# Editing a nanobody against Naegleria Asf1

The target is anti-silencing function protein 1 (Asf1), a histone chaperone, from Naegleria.

Target sequence: MVNKVKIANVQIKNNPSPFTENIVMDVAVDCIEQINADLELEVVYVGNSENPQGDQVLDSVCVGPVKVGTNKFTLTAPPPNIEKIAAADLLDCTVLLLKVSYKNQLFTQVGYFVSNYYADPQLQENPPAQPVVDKLMRNLNDTPRVTTFSIDWD

Starting nanobody: EVQLVESGGGLVQAGGSLRLSCAASGFALSNYDVYWYRQAPGKEREWVAAIYIFAPPKYADSVKGRFTISRDNSKNTVYLQMNSLKPEDTAVYYCNVEANPLDEDEPDYWGQGTQVTVSS

Modelled complex:
Amino acid sequence: MVNKVKIANVQIKNNPSPFTENIVMDVAVDCIEQINADLELEVVYVGNSENPQGDQVLDSVCVGPVKVGTNKFTLTAPPPNIEKIAAADLLDCTVLLLKVSYKNQLFTQVGYFVSNYYADPQLQENPPAQPVVDKLMRNLNDTPRVTTFSIDWD
Amino acid sequence: EVQLVESGGGLVQAGGSLRLSCAASGFALSNYDVYWYRQAPGKEREWVAAIYIFAPPKYADSVKGRFTISRDNSKNTVYLQMNSLKPEDTAVYYCNVEANPLDEDEPDYWGQGTQVTVSS
């Protein structure tokens, strides 16, 4: 089974960046065979994989019409709400997901490990109990994990 | 040097159980989605189960409730626990890590397979 649309490229702009900056993603997909609906894109921030109720949907958009061949889109998602991320989880490993669906069927998920850190040496050595948001940096790892699911394209 | 090696196959009576292992060398399976496929003689290879990094595991309808996929990162191994086996489960079982379309240095990897035979 071959999906009619495949992820071709994702580029994270200005990475690493301050935690408070928007997450800007240039996305390219290859459409192999004509489709009759928009693609549904969702950007999700996972603060703790063992607590999915804490996940934050940062952006949710439809893109289209999708043409056979390469289609490019720019997504701009606001940063996650830091108050909804436990302080113990913030500086641990967190995750950003780009989810791509068709007719409410998830067919591609691009996952990044996210490191939130202080560049200031004093804050890095002695992290405060309350996050100093203005000094917090965010880095998405270079090689994301791509997961593909077979769906019904009709 | 990257290898996937399946083991644990064999002959078992219908209703019995087997646990397959997929051991990896040359890379850490904890960073990858891992799939089980099977191929019976004269049939096309079919997907059986998947364990993901960022999603719950998934199963083919034909094995739901009977098979369980799991991973042990300390042993760099993924398992397929197969319960309530049926003659229709007879096949060569393969583990697989799929190519990453966003990284040309991550191609498809397949094991050599392990035979499972379920007798009636």

The structures and binding effects here are model predictions, so experiments might tell a different story. Numbering runs sequentially along each chain rather than following an antibody scheme.

The nanobody starts with all three CDR loops against a site made mostly of beta strands. In CDR1, Asn31 and Tyr32 meet target Arg145, and Asp33 hydrogen-bonds to target Thr147. CDR2 lays Phe54 on a largely hydrophobic patch, with Tyr52 and Lys58 by target Phe149. CDR3 follows target residues 143 to 146 and reaches target Asn9 and Val10.

Each mutant is built from, and compared with, the best design so far, called the working design. Edited residues always belong to the nanobody.

## 1. Leu102→Ile

Leu102, in CDR3, rests against target Asn9, Val10 and Val146. The isoleucine mutant is a poorer predicted binder. It keeps the valines and reaches target Ile7 and Pro144, but loses Asn9. Since both residues are hydrophobic, shape probably matters: branching closer to the backbone may fit less well.

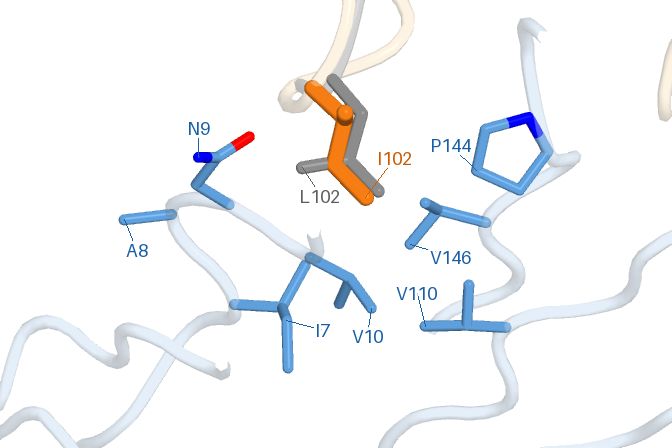
Leu102→Ile near target Ile7, Asn9, Val10, Pro144 and Val146, with the old side chain gray, the new one orange and the target blue. In every panel, a dashed line is a polar contact in that particular model; the text counts only contacts that most of the models share.

## 2. Lys58→Tyr

Lys58, in CDR2, lies against target Phe149. With tyrosine here, predicted binding is reduced. The new ring finds no lasting partner, which suggests that a flexible chain reaches Phe149 more easily. A positive charge can also interact favorably with an aromatic ring.

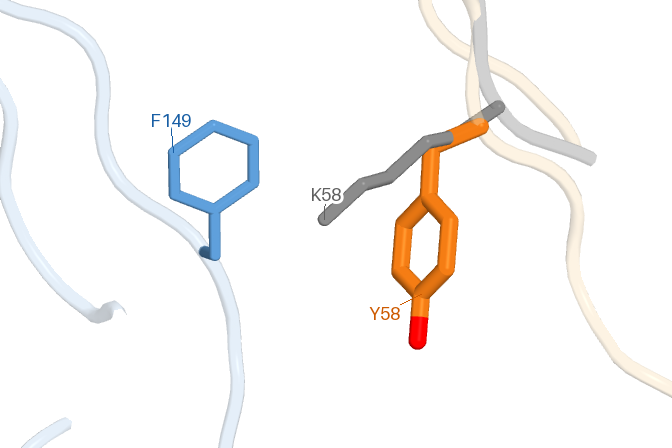
Lys58→Tyr beside target Phe149.

## 3. Asp103→Gly

Asp103, in CDR3, contacts target Thr143. Replacing it with glycine is predicted to be deleterious. Gly103 only grazes the threonine, and the missing side chain may also leave the loop floppier.

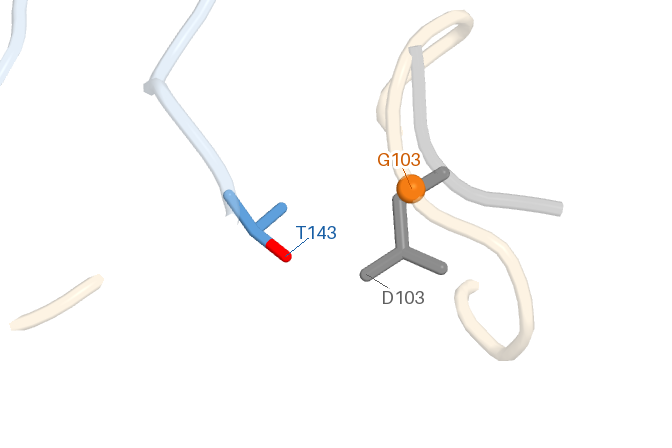
Asp103→Gly beside target Thr143.

## 4. Asn31→Ala and Tyr52→Asp

Asn31 makes a backbone hydrogen bond with target Arg145, while Tyr52 covers target Thr147 and Phe149. The double mutant is a far poorer predicted binder and cannot be placed reliably on the target. Putting a charge where a ring met Phe149 is a plausible cause, but the two edits are not tested separately.

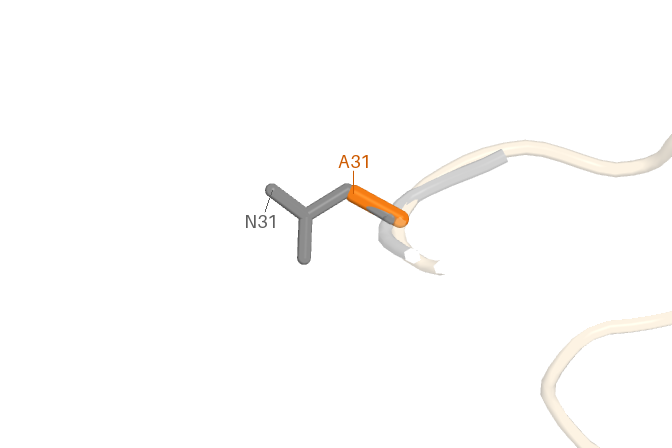
Asn31→Ala, with the mutant overlaid on the working design's pose and no target residue near enough to draw.

## 5. Glu106→Ala

Glu106, in CDR3, forms a salt bridge with target Arg145. Predicted binding is sharply reduced by alanine, which makes no stable contact. Nanobody Ile53 settles against target Phe113 and Arg145, but this apparently cannot make up for the lost charge pair.

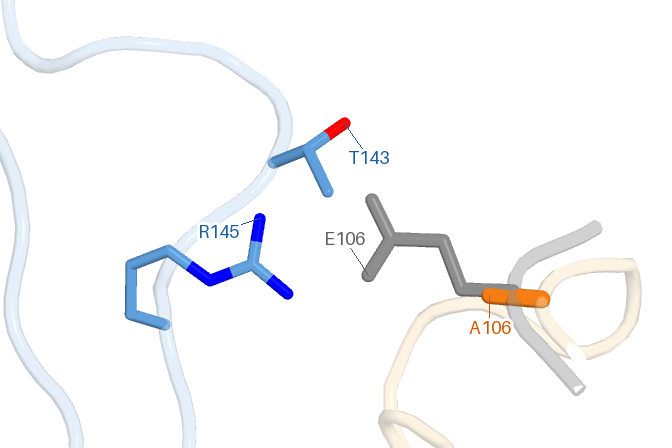
Glu106→Ala near target Thr143 and Arg145.

## 6. Asn100→Tyr

Asn100, in CDR3, hydrogen-bonds to the backbone of target Pro144. The predicted effect of tyrosine is strongly negative, and the complex has no dependable arrangement. A large ring probably cannot fit where the small amide makes its bond.

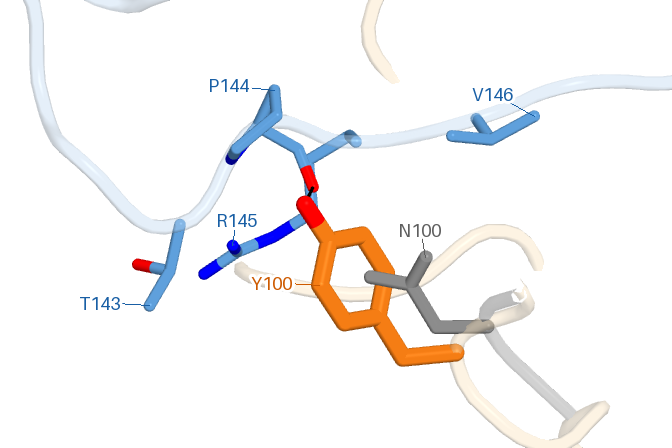
Asn100→Tyr beside target Thr143, Pro144, Arg145 and Val146.

## 7. Ile53→Val

Ile53, in CDR2, only brushes target Phe113 and Arg145. The valine mutant is a better predicted binder and becomes the working design. Though smaller, Val53 sits against both residues, and nanobody Asp33 gains contact with Arg145. Trimming a methyl group may let the loops settle closer.

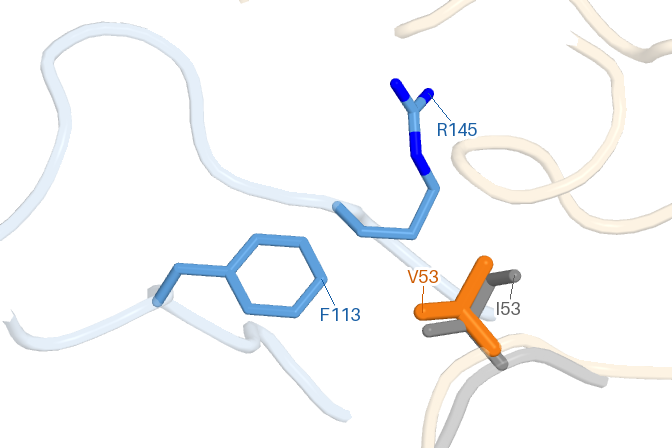
Ile53→Val beside target Phe113 and Arg145.

## 8. Phe54→Tyr

Phe54 nestles among target Val95, Leu97, Gly111, Phe113 and Arg145, with a backbone hydrogen bond to target Gln109. Tyrosine is predicted to be highly deleterious, leaving the binding geometry uncertain. It adds only a hydroxyl, so this mostly nonpolar patch probably lacks room or a partner for that group.

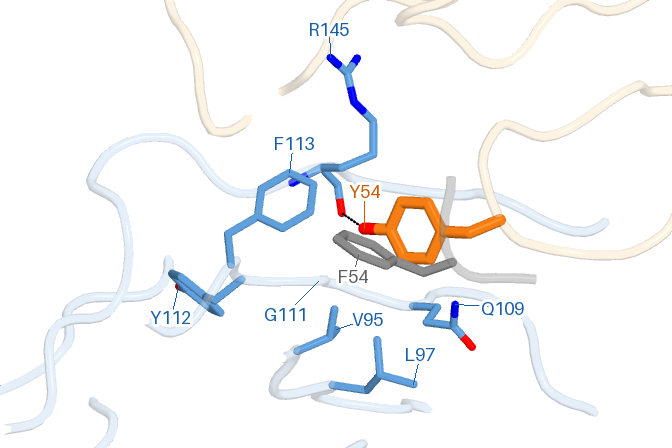
Phe54→Tyr among target Val95, Leu97, Gln109, Gly111, Phe113 and Arg145.

## 9. Asp33→Glu and Tyr35→Gly

Asp33 touches target Arg145 and hydrogen-bonds to target Thr147, whereas Tyr35 has no regular target partner. Together, the edits have a negative predicted effect.

Glu33 keeps the Thr147 bond but leaves Arg145, and Gly35 makes no contact. Nanobody Asn31 loses its bond to Arg145, and Asp103 loses one it makes to target Thr143 in the working design. The longer acid may shift the loops, or removing the tyrosine may weaken their support.

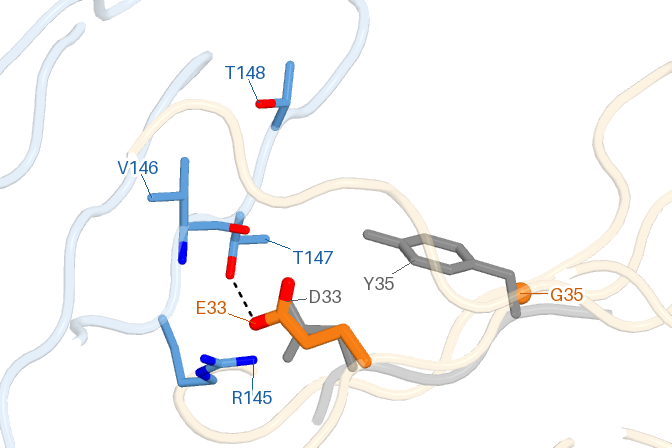
Asp33→Glu and Tyr35→Gly, with target Arg145, Val146, Thr147 and Thr148.

## 10. Ser30→Arg

Ser30, in CDR1, has no persistent contact with the target. With arginine, predicted binding is essentially unchanged, so the working design keeps serine. Arg30 finds no partner either, and presumably stays in solvent.

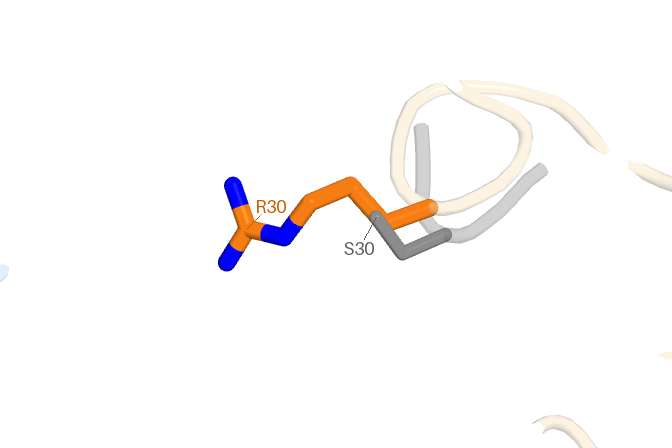
Ser30→Arg, with no target residue close enough to show.

## 11. Glu106→Tyr

This edit returns to the glutamate that pairs with target Arg145. The mutant is a much poorer predicted binder. Tyr106 does not engage the target, while nanobody Asp33 loses Arg145 and Asp103 loses its hydrogen bond to target Thr143. Small and large neutral replacements both fare badly, which points to the negative charge as what matters.

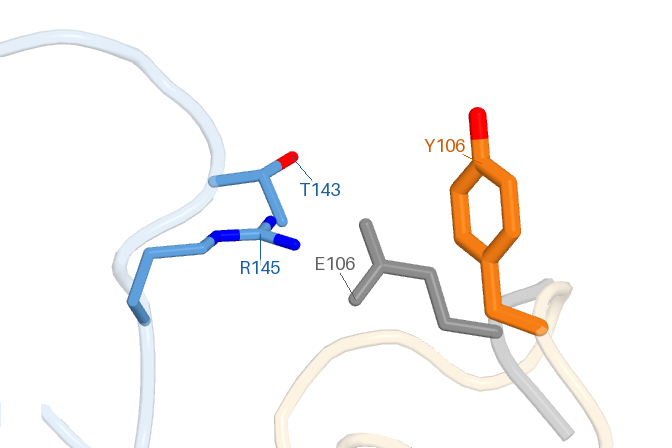
Glu106→Tyr near target Thr143 and Arg145.

## 12. Tyr52→Leu

Tyr52 leans on target Thr147 and Phe149. Leucine is predicted to be neutral and is not carried forward. It keeps both contacts, and nanobody Leu102 picks up target Val110. A suitably shaped nonpolar side chain seems to be enough here, even without a ring.

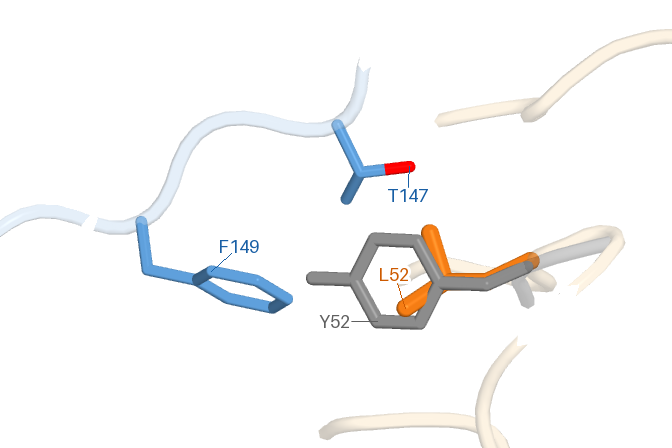
Tyr52→Leu against target Thr147 and Phe149.

## 13. Tyr52→Ile and Asp103→Tyr

Tyr52 contacts target Thr147 and Phe149, and Asp103 touches and hydrogen-bonds to target Thr143. Predicted binding is greatly reduced in this mutant.

Ile52 keeps its partners, but Tyr103 bonds to the backbone of target Asp142 instead. Nanobody Asp33 and Val53 lose target Arg145, and Leu102 trades target Val10 for Ile7. Given the earlier results at these positions, losing Asp103 is the likelier cause, though isoleucine is untested alone.

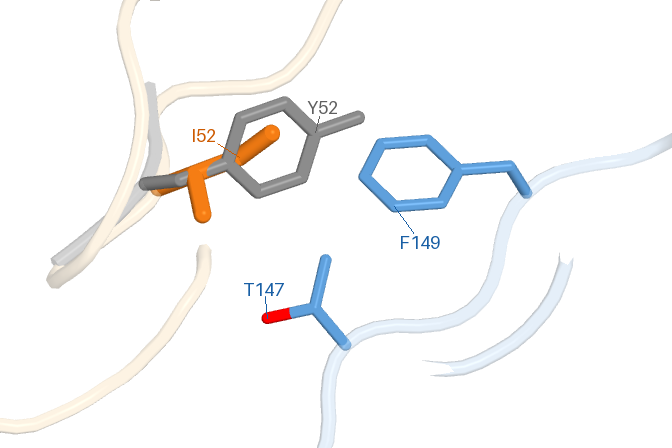
Tyr52→Ile against target Thr147 and Phe149.

## 14. Glu98→Pro

Glu98, at the base of CDR3, has no consistent target contact. Proline is predicted to be beneficial and joins the working design. It stays clear of the target too, so contacts do not explain the gain. It might help hold the loop in a useful shape.

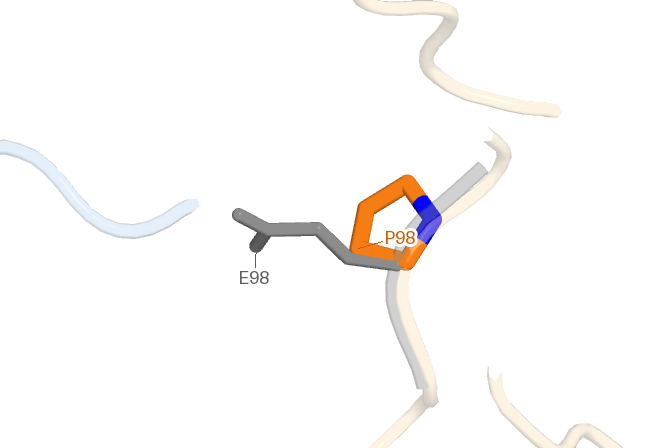
Glu98→Pro, with no target residue within drawing range.

## 15. Asn31→Tyr and Lys58→Arg

Asn31 makes its backbone hydrogen bond with target Arg145, and Lys58 rests against target Phe149. Predicted binding is improved, and both edits are carried forward.

Tyr31 keeps the backbone bond and adds contact with target Phe113. Arg58 stays on Phe149, where its flat, charged tip may suit the ring. Either edit, or both, could be responsible.

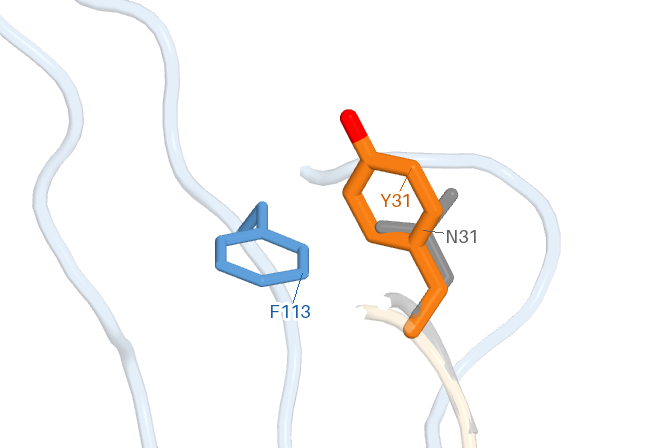
Asn31→Tyr beside target Phe113.

## 16. Tyr31→Ser

Tyr31 now touches target Phe113 as well as bonding to target Arg145. The predicted effect of serine is about neutral, and the working design keeps tyrosine.

Ser31 gives up Phe113 but retains the backbone bond, so the ring contact appears dispensable. This hints that Arg58 contributed to the previous gain, although it is never tested alongside Asn31.

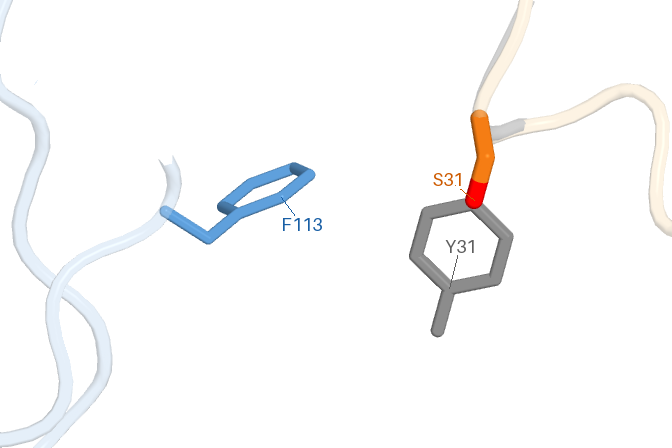
Tyr31→Ser beside target Phe113.

## 17. Tyr32→Leu and Pro101→Lys

Tyr32 lies against target Arg145, and Pro101 against target Val146. The pair of edits is predicted to be strongly deleterious.

Leu32 scarcely reaches Arg145, and Lys101 only skims target Val146 and Thr148. Nanobody Tyr31 and Val53 also lose their links to Arg145, and Leu102 leaves target Asn9. Losing the ring beside the arginine, the rigid proline, or both may loosen the interface.

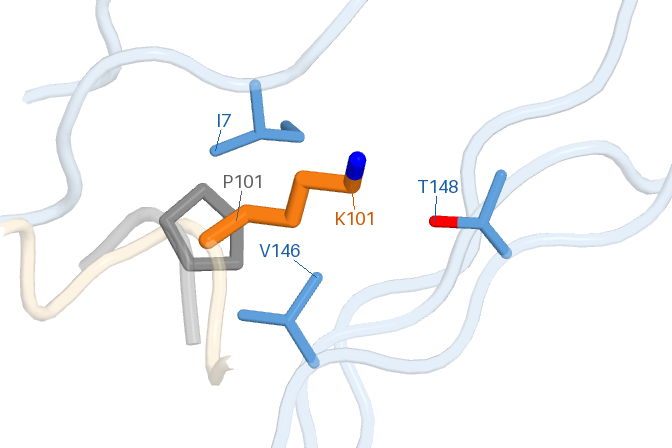
Pro101→Lys near target Ile7, Val146 and Thr148.

## 18. Asn100→Met

Asn100 still holds its hydrogen bond to the backbone of target Pro144. Methionine makes the nanobody a far poorer predicted binder. It contacts target Arg145 and Val146 but lacks that bond, and nanobody Tyr32, Asp33 and Val53 all lose Arg145. As with tyrosine, a larger side chain seems unable to stand in for the compact amide.

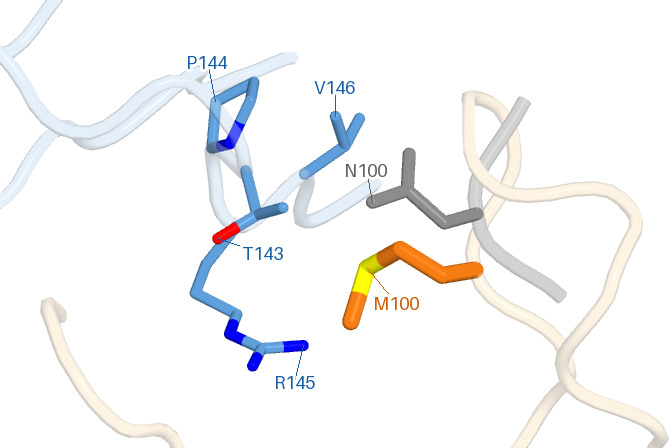
Asn100→Met beside target Thr143, Pro144, Arg145 and Val146.

## The final design

The best design overall is mutant 15, which carries Asn31→Tyr, Ile53→Val, Lys58→Arg and Glu98→Pro. It is a far better predicted binder than the start, and its interface is modelled with confidence.

Final nanobody: EVQLVESGGGLVQAGGSLRLSCAASGFALSYYDVYWYRQAPGKEREWVAAIYVFAPPRYADSVKGRFTISRDNSKNTVYLQMNSLKPEDTAVYYCNVPANPLDEDEPDYWGQGTQVTVSS

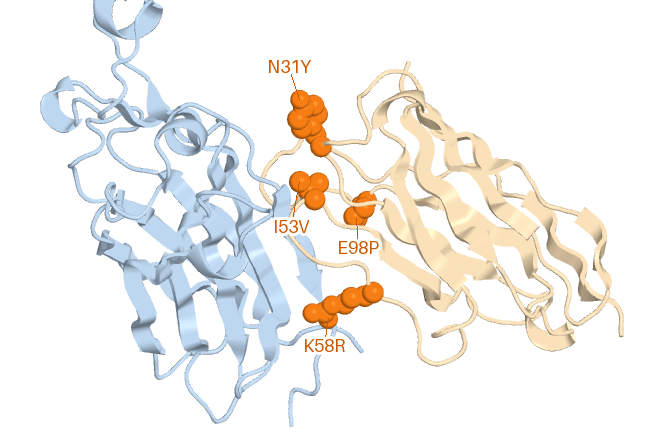
The final complex, with the target pale blue, the nanobody pale orange and side chains that differ from the start as orange spheres.

## What this target wants

The predictions favor a binder organized around target Arg145, with Glu106 supplying the opposite charge and Tyr32, Asp33, Val53 and the backbone of residue 31 gathered around it. Along the same stretch, they favor small polar side chains: Asn100 for the backbone of target Pro144, Asp103 for target Thr143 and Asp33 for target Thr147.

The nonpolar contacts appear to depend on shape. The preferred residues are Phe54 by target Val95, Leu97 and Phe113, valine over isoleucine at 53, and leucine over isoleucine at 102. Near target Phe149, tyrosine or leucine serves at 52, and a long, positively charged side chain at 58. Proline is favored at 98, away from the target, while positions 30 and 31 look tolerant.

The predictions argue against removing the charge at 106, enlarging Asn100, adding a hydroxyl to Phe54, putting tyrosine at 58 or stripping the side chain from 103. Tyr32, Asp33, Tyr35 and Pro101 are also safest kept, though they are only changed in double mutants.